Student: The target is NADH:ubiquinone oxidoreductase subunit AB1b, from Euteleostomi: MCRKIPSVGVLCRQYGDLPPLTLETIKERVMYVLKLYDKINPEKLQTSSHFMKDLGLDSLDQVEIIMAMEDEFGFEIPDAEAEKLMTPEEIVQYIADKKDVYE

The starting nanobody, numbered sequentially, is: QVQLQESGGGLVQAGGSLRLSCAASGSISSFKAMGWYRQAPGKQRELVAVIRRGGGAYADSVKGRFTISRDNAKNTVYLQMDSLRPEDTAVYYCNARSGYPPSNQYWGQGTQVTVSS

Co-folded model of the target and the binder:
Amino acid sequence: MCRKIPSVGVLCRQYGDLPPLTLETIKERVMYVLKLYDKINPEKLQTSSHFMKDLGLDSLDQVEIIMAMEDEFGFEIPDAEAEKLMTPEEIVQYIADKKDVYE
Amino acid sequence: QVQLQESGGGLVQAGGSLRLSCAASGSISSFKAMGWYRQAPGKQRELVAVIRRGGGAYADSVKGRFTISRDNAKNTVYLQMDSLRPEDTAVYYCNARSGYPPSNQYWGQGTQVTVSS
């Protein structure tokens, strides 16, 4: 199943079973979505990369990334919490905390 | 089922202003986000502004000149465009993201904005 998402491109997922939710699979899914974002150079993308300082994105890009993560993981991120998530690892940790993932 | 209709485009001189409207067939208070994209000839479509419950966010190229707002009673989202420049020339599209994630997206047909020098 594929969805066309502006700025992220085409996201293709099987509708059905996903891998168990672990810190590793959360990271893999976060990095997958980010690598599809059209303004991110995948060669510069690391889990510690700051969206604005390191990747050259603006605040609108950050909002768009958060919306893509909400869609990927199937839950809403409140705006006050979302505005603090500036690196892939911060997103990974946020999702892990929200889903009670410890390993 | 949701239909979006843009209006308010046209020809304007540099430095001028336009207000785009996007009327929705359903309640816009149920959308988690609405926004405006634009596509200039020969270029890729780009997000210009988005409005969520917590307010609006803008591309650097339009910050300070454009303002996104919504009127829930009229089911309409607006893009106020001030201090227009020739590089703002594009077809502007309204976008809405509905519901509980993963959200559906809805698009309008677009309205032409042309800024002459």

Tutor: Every structure and effect on binding here comes from a computer model's assessment of the interface, not from measurement.

Student: What do G54Y in the binder's CDR2 and Y100F in its CDR3 do?

Tutor: Together they underperform in silico. Y54 trades a backbone hydrogen bond with target D79 for packing there and a hydrogen bond to E76, while F100 has no steady contact. The pose shifts, and binder R97 leaves target M67.

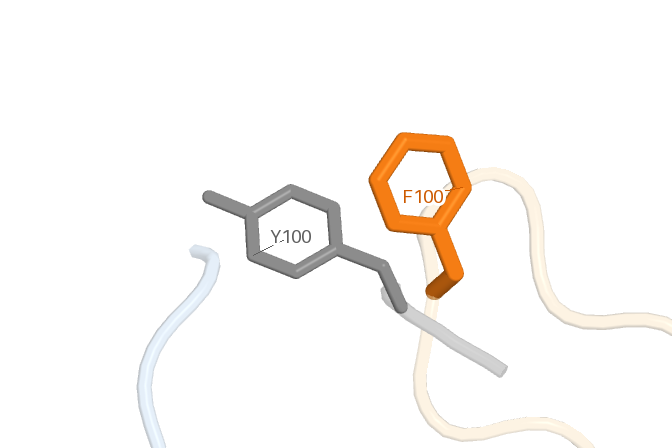
Y100F, with the old side chain gray and the new orange; target residues, blue when drawn, are too distant here. Only one of the repeated predictions is pictured each time, with dashes for its possible hydrogen bonds; the text counts only contacts that most of the models share.

Student: And G55S, in CDR2?

Tutor: It is predicted to weaken binding. Serine only grazes target D79, while binder P101 loses packing on target E70 and E76. The loop may need glycine's flexibility.

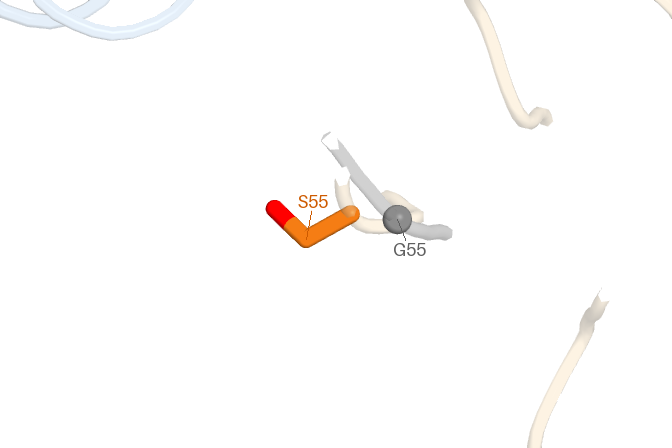
G55S, with no target residue near enough to draw.

Student: What about R97L, in CDR3?

Tutor: It comes out far behind in the prediction. Arginine rests against target M67, and with the shorter, uncharged leucine the binder cannot be placed reliably.

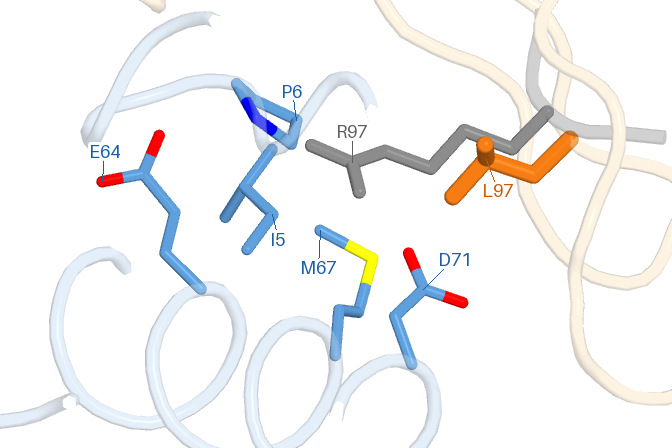
R97L, with target E64, M67 and D71.

Student: How do P101R and S103R fare in that loop?

Tutor: They make a poorer predicted binder. Proline's packing on target E70, G74, F75 and E76 disappears, as does serine's hydrogen bonding to D71. Neither arginine finds a firm partner, so positive charge alone seems insufficient on this acidic surface.

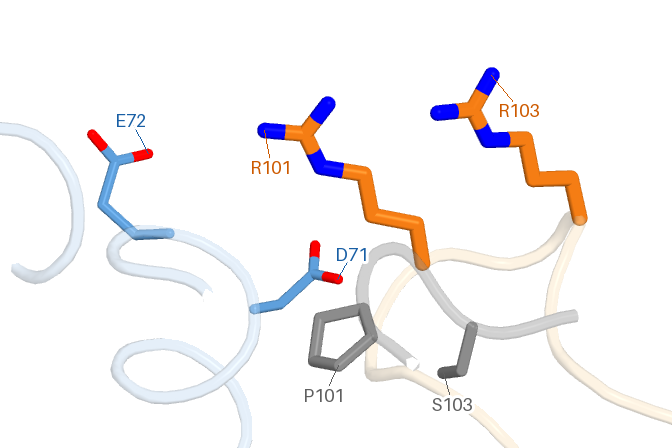
P101R and S103R, with target D71 and E72.

Student: What about Y58R in CDR2 with P102R in CDR3?

Tutor: The pair outperforms the start in silico, and this design becomes the parent. Where tyrosine only brushes the target, R58 packs against L60 and V63 and forms a salt bridge with E83. Binder G56 gains a backbone hydrogen bond to target D79. R102 has no steady contact, but this round cannot apportion the credit.

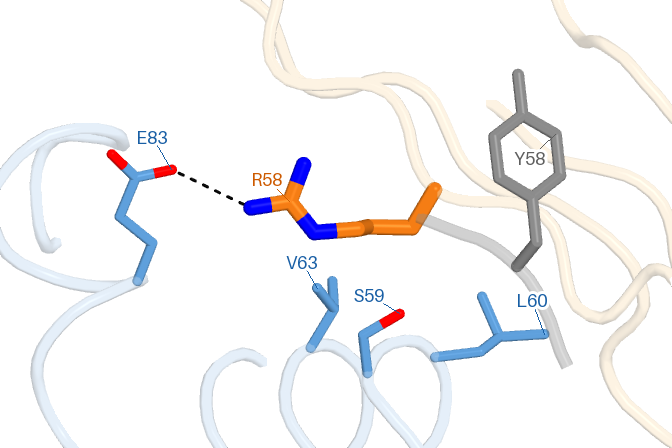
Y58R, with target S59, L60, V63 and E83.

Student: What does G54Y do alone on this parent?

Tutor: It comes out about level in the prediction and is not kept. Glycine grazes target D79, and tyrosine adds only a glancing contact with E76.

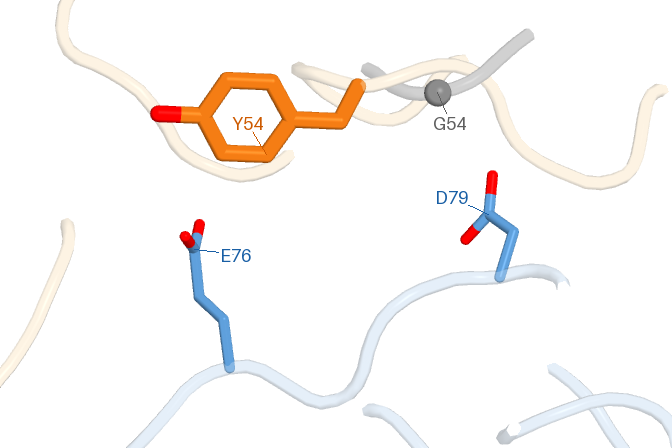
G54Y, with target E76 and D79.

Student: And R52Y, in CDR2?

Tutor: It underperforms in silico. Arginine forms salt bridges with target E70 and D79 and a hydrogen bond to the I77 backbone. Neutral tyrosine instead leans on target V63, and the pose shifts.

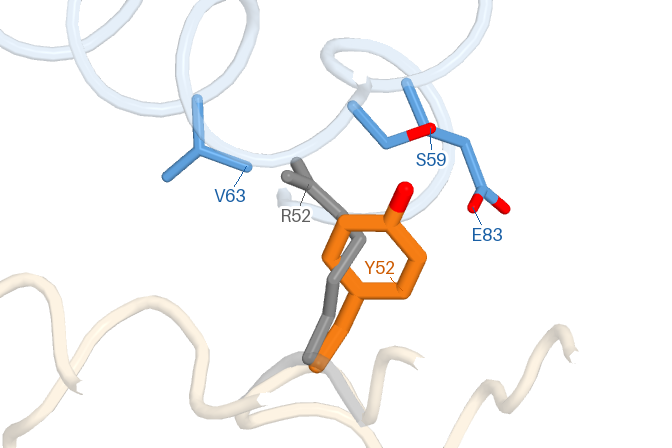
R52Y, with target S59, V63 and E83.

Student: What happens with K32T in CDR1 plus R52G?

Tutor: They are predicted to weaken binding greatly, and no reliable pose emerges. Binder K32 pairs with target E70 and D71, so removing it alongside R52 probably leaves that acidic cluster short of partners.

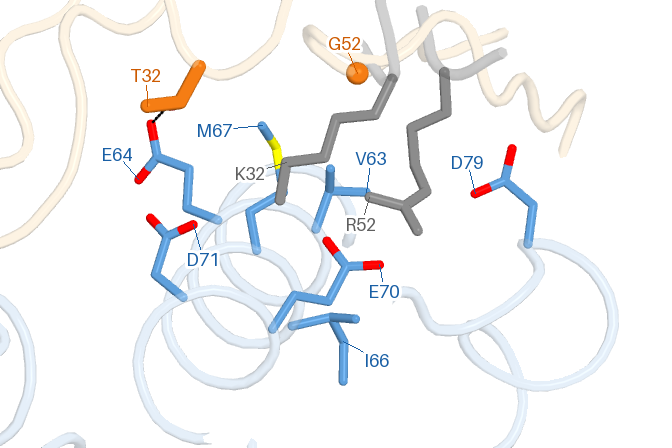
K32T and R52G, with target M67, E70, D71 and D79.

Student: How about reverting R58Y while adding R97M?

Tutor: That comes out behind in the prediction. Y58 loses the bridge to target E83, and M97 keeps neither arginine's packing on target M67 nor the bridge it makes to D71 in this parent. Either loss could matter.

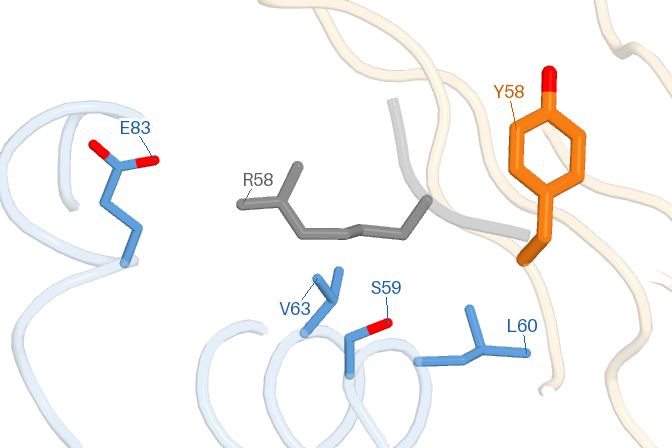
R58Y, with target S59, L60, V63 and E83.

Student: What does R52E do?

Tutor: It gives a poorer predicted binder. Glutamate still packs against target D79, but the salt bridges give way to neighboring negative charges, which presumably repel.

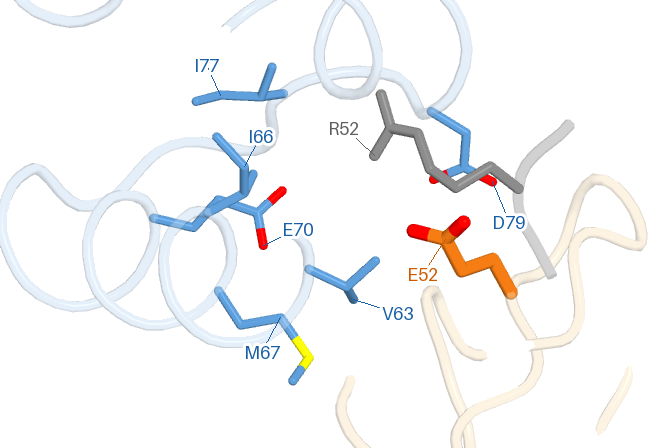
R52E, with target E70, I77 and D79.

Student: And R53P, next door?

Tutor: Predicted binding is essentially unchanged, and the parent stays. Proline gives up arginine's salt bridge with target E76, suggesting that this bridge is dispensable.

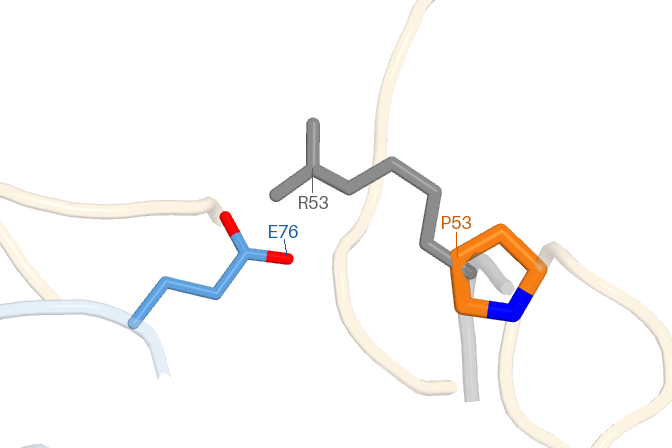
R53P, with target E76.

Student: How does R97L fare on the current parent?

Tutor: Again it underperforms by a wide margin in silico. Without arginine's packing on target M67 and bridge to D71, the binder's placement becomes uncertain.

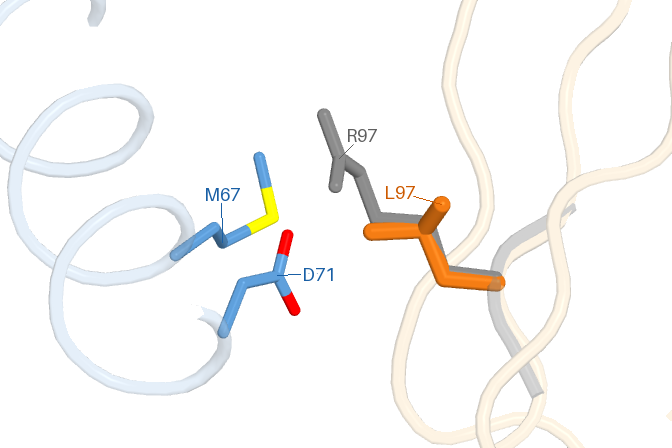
R97L, with target M67 and D71.

Student: What about A59I in CDR2 with Y100R?

Tutor: They are predicted to weaken binding. Isoleucine adds packing on target L60 and V63, but binder R58 loses its bridge to target E83. In this parent, Y100 lies against target E70, G74, F75 and E76 and hydrogen-bonds to D71; arginine holds none of that.

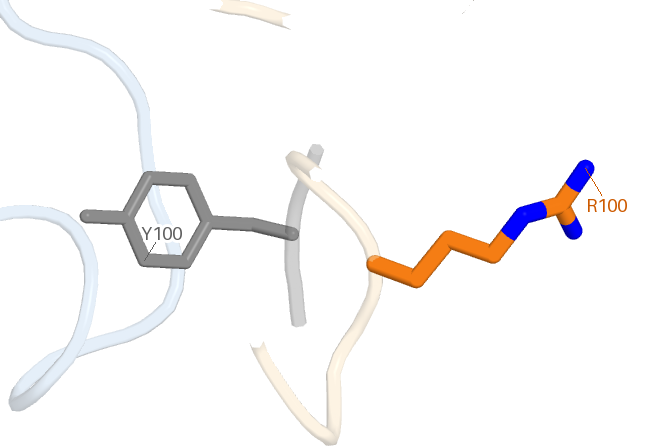
Y100R, with no target residue near enough to draw.

Student: And G56S with R58Y, both in CDR2?

Tutor: They roughly match the parent in silico and are not kept. The G56 bond to target D79 and the R58 bridge to target E83 go, while binder D60 regains a backbone hydrogen bond to target D58. That may compensate, so R58 does not look essential.

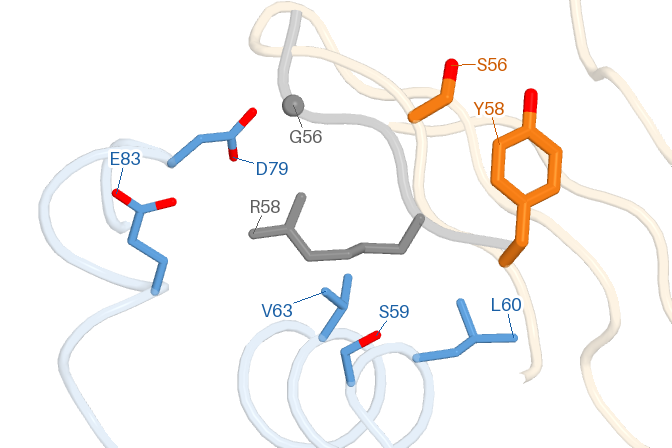
G56S and R58Y, with target L60, V63, D79 and E83.

Student: What do R52K and Y100R do together?

Tutor: They come out behind in the prediction. Lysine keeps the bridges to target E70 and D79 but misses the I77 backbone, and R100 again loses the ring's contacts. Their effects cannot be separated.

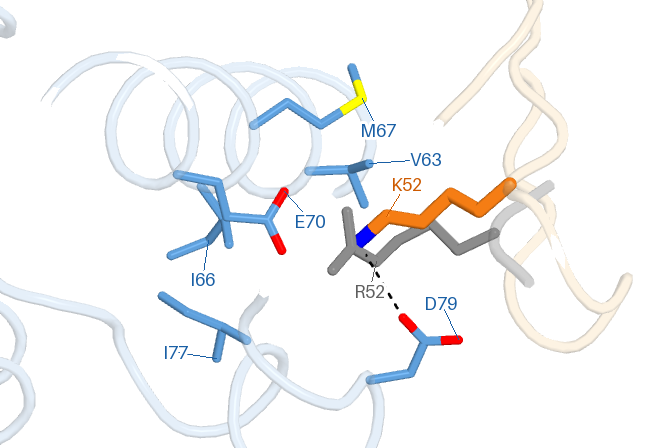
R52K, with target E70, I77 and D79.

Student: And R52G alone?

Tutor: It is a far poorer predicted binder. Glycine merely grazes target D79, losing arginine's whole network, and binder G56 and R58 lose their polar contacts too. R52 may help seat the entire loop.

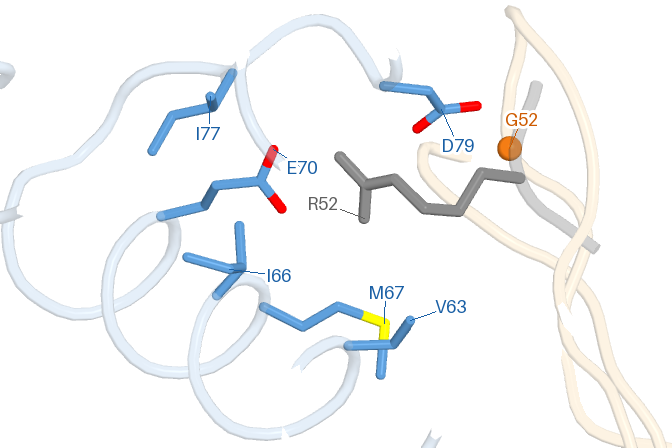
R52G, with target E70, I77 and D79.

Student: What about K32R?

Tutor: It is predicted to strengthen binding and is carried forward. Arginine keeps lysine's bridges to target E70 and D71 and adds packing on E70 and E76. Its broad, flat guanidinium group probably fits this patch better, although binder S103 loses a hydrogen bond to target D71.

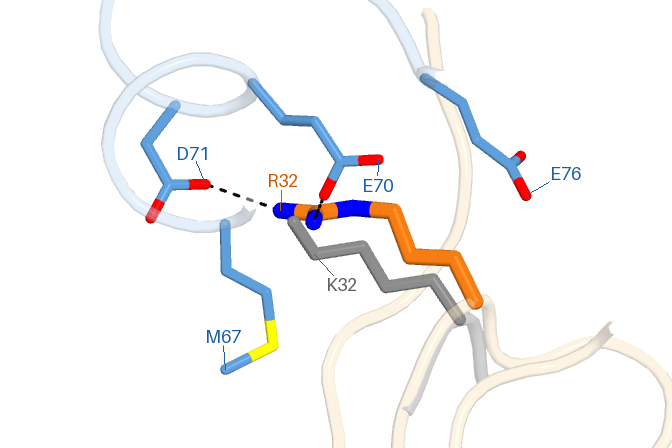
K32R, with target M67, E70, D71 and E76.

Student: How do G54T and R97L fare together?

Tutor: They underperform the new parent in silico. Threonine gains packing on target E76 and P78 and a hydrogen bond to the D79 backbone, but leucine hardly reaches M67 and loses the D71 bridge. Earlier rounds make R97L the likelier cause.

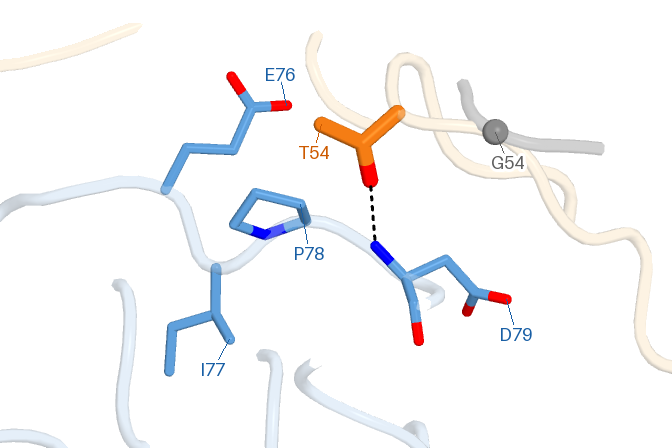
G54T, with target E76, I77, P78 and D79.

Student: And Y100F alone?

Tutor: It comes out ahead in the prediction and is kept. Tyrosine's hydrogen bonds to target E70 and D71 disappear, while the ring stays against E70, G74, F75 and E76 and now packs on D71 too. Perhaps the hydroxyl costs more to bury than its bonds repay. In the first round, this substitution comes with G54Y, on a parent whose Y100 scarcely meets the target.

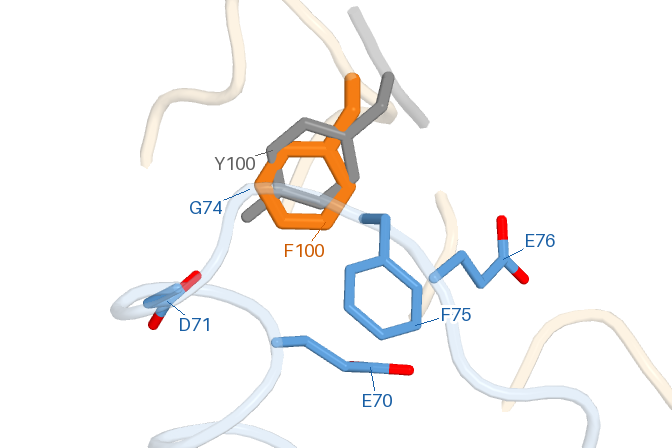
Y100F, with target E70, D71, G74, F75 and E76.

Student: Which design is best overall?

Tutor: The one carrying K32R, Y58R, Y100F and P102R, a far better predicted binder than the start, with a confidently modelled interface: QVQLQESGGGLVQAGGSLRLSCAASGSISSFRAMGWYRQAPGKQRELVAVIRRGGGARADSVKGRFTISRDNAKNTVYLQMDSLRPEDTAVYYCNARSGFPRSNQYWGQGTQVTVSS

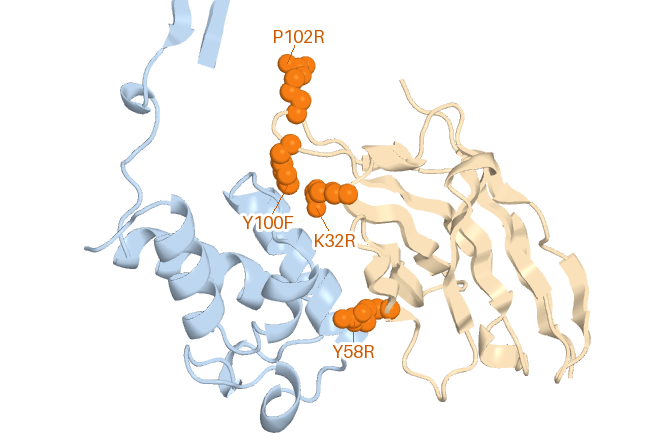
The final complex, with the target pale blue, the binder pale orange and side chains that differ from the start as orange spheres.

Student: So what does this target want from a binder?

Tutor: The predictions favor arginines placed to meet its acidic residues: binder R32 at target E70 and D71, binder R52 at target E70, D79 and the I77 backbone, and binder R97 at target M67 and D71. They also favor an aromatic ring at binder position 100, preferably phenylalanine, against target E70, D71 and G74 to E76.

Binder L47 and V50, neither of them varied, supply hydrophobic packing along the target helix bearing L60, V63 and M67. Binder R58 reaches target E83, though its benefit is never isolated, and binder R53 appears replaceable.

The predictions disfavor tyrosine, glutamate and especially glycine at binder position 52, leucine at 97 and serine at 55. Nor do they reward charge indiscriminately: designs with arginine at 100, or at 101 and 103, give up existing contacts without gaining salt bridges there, and fall behind.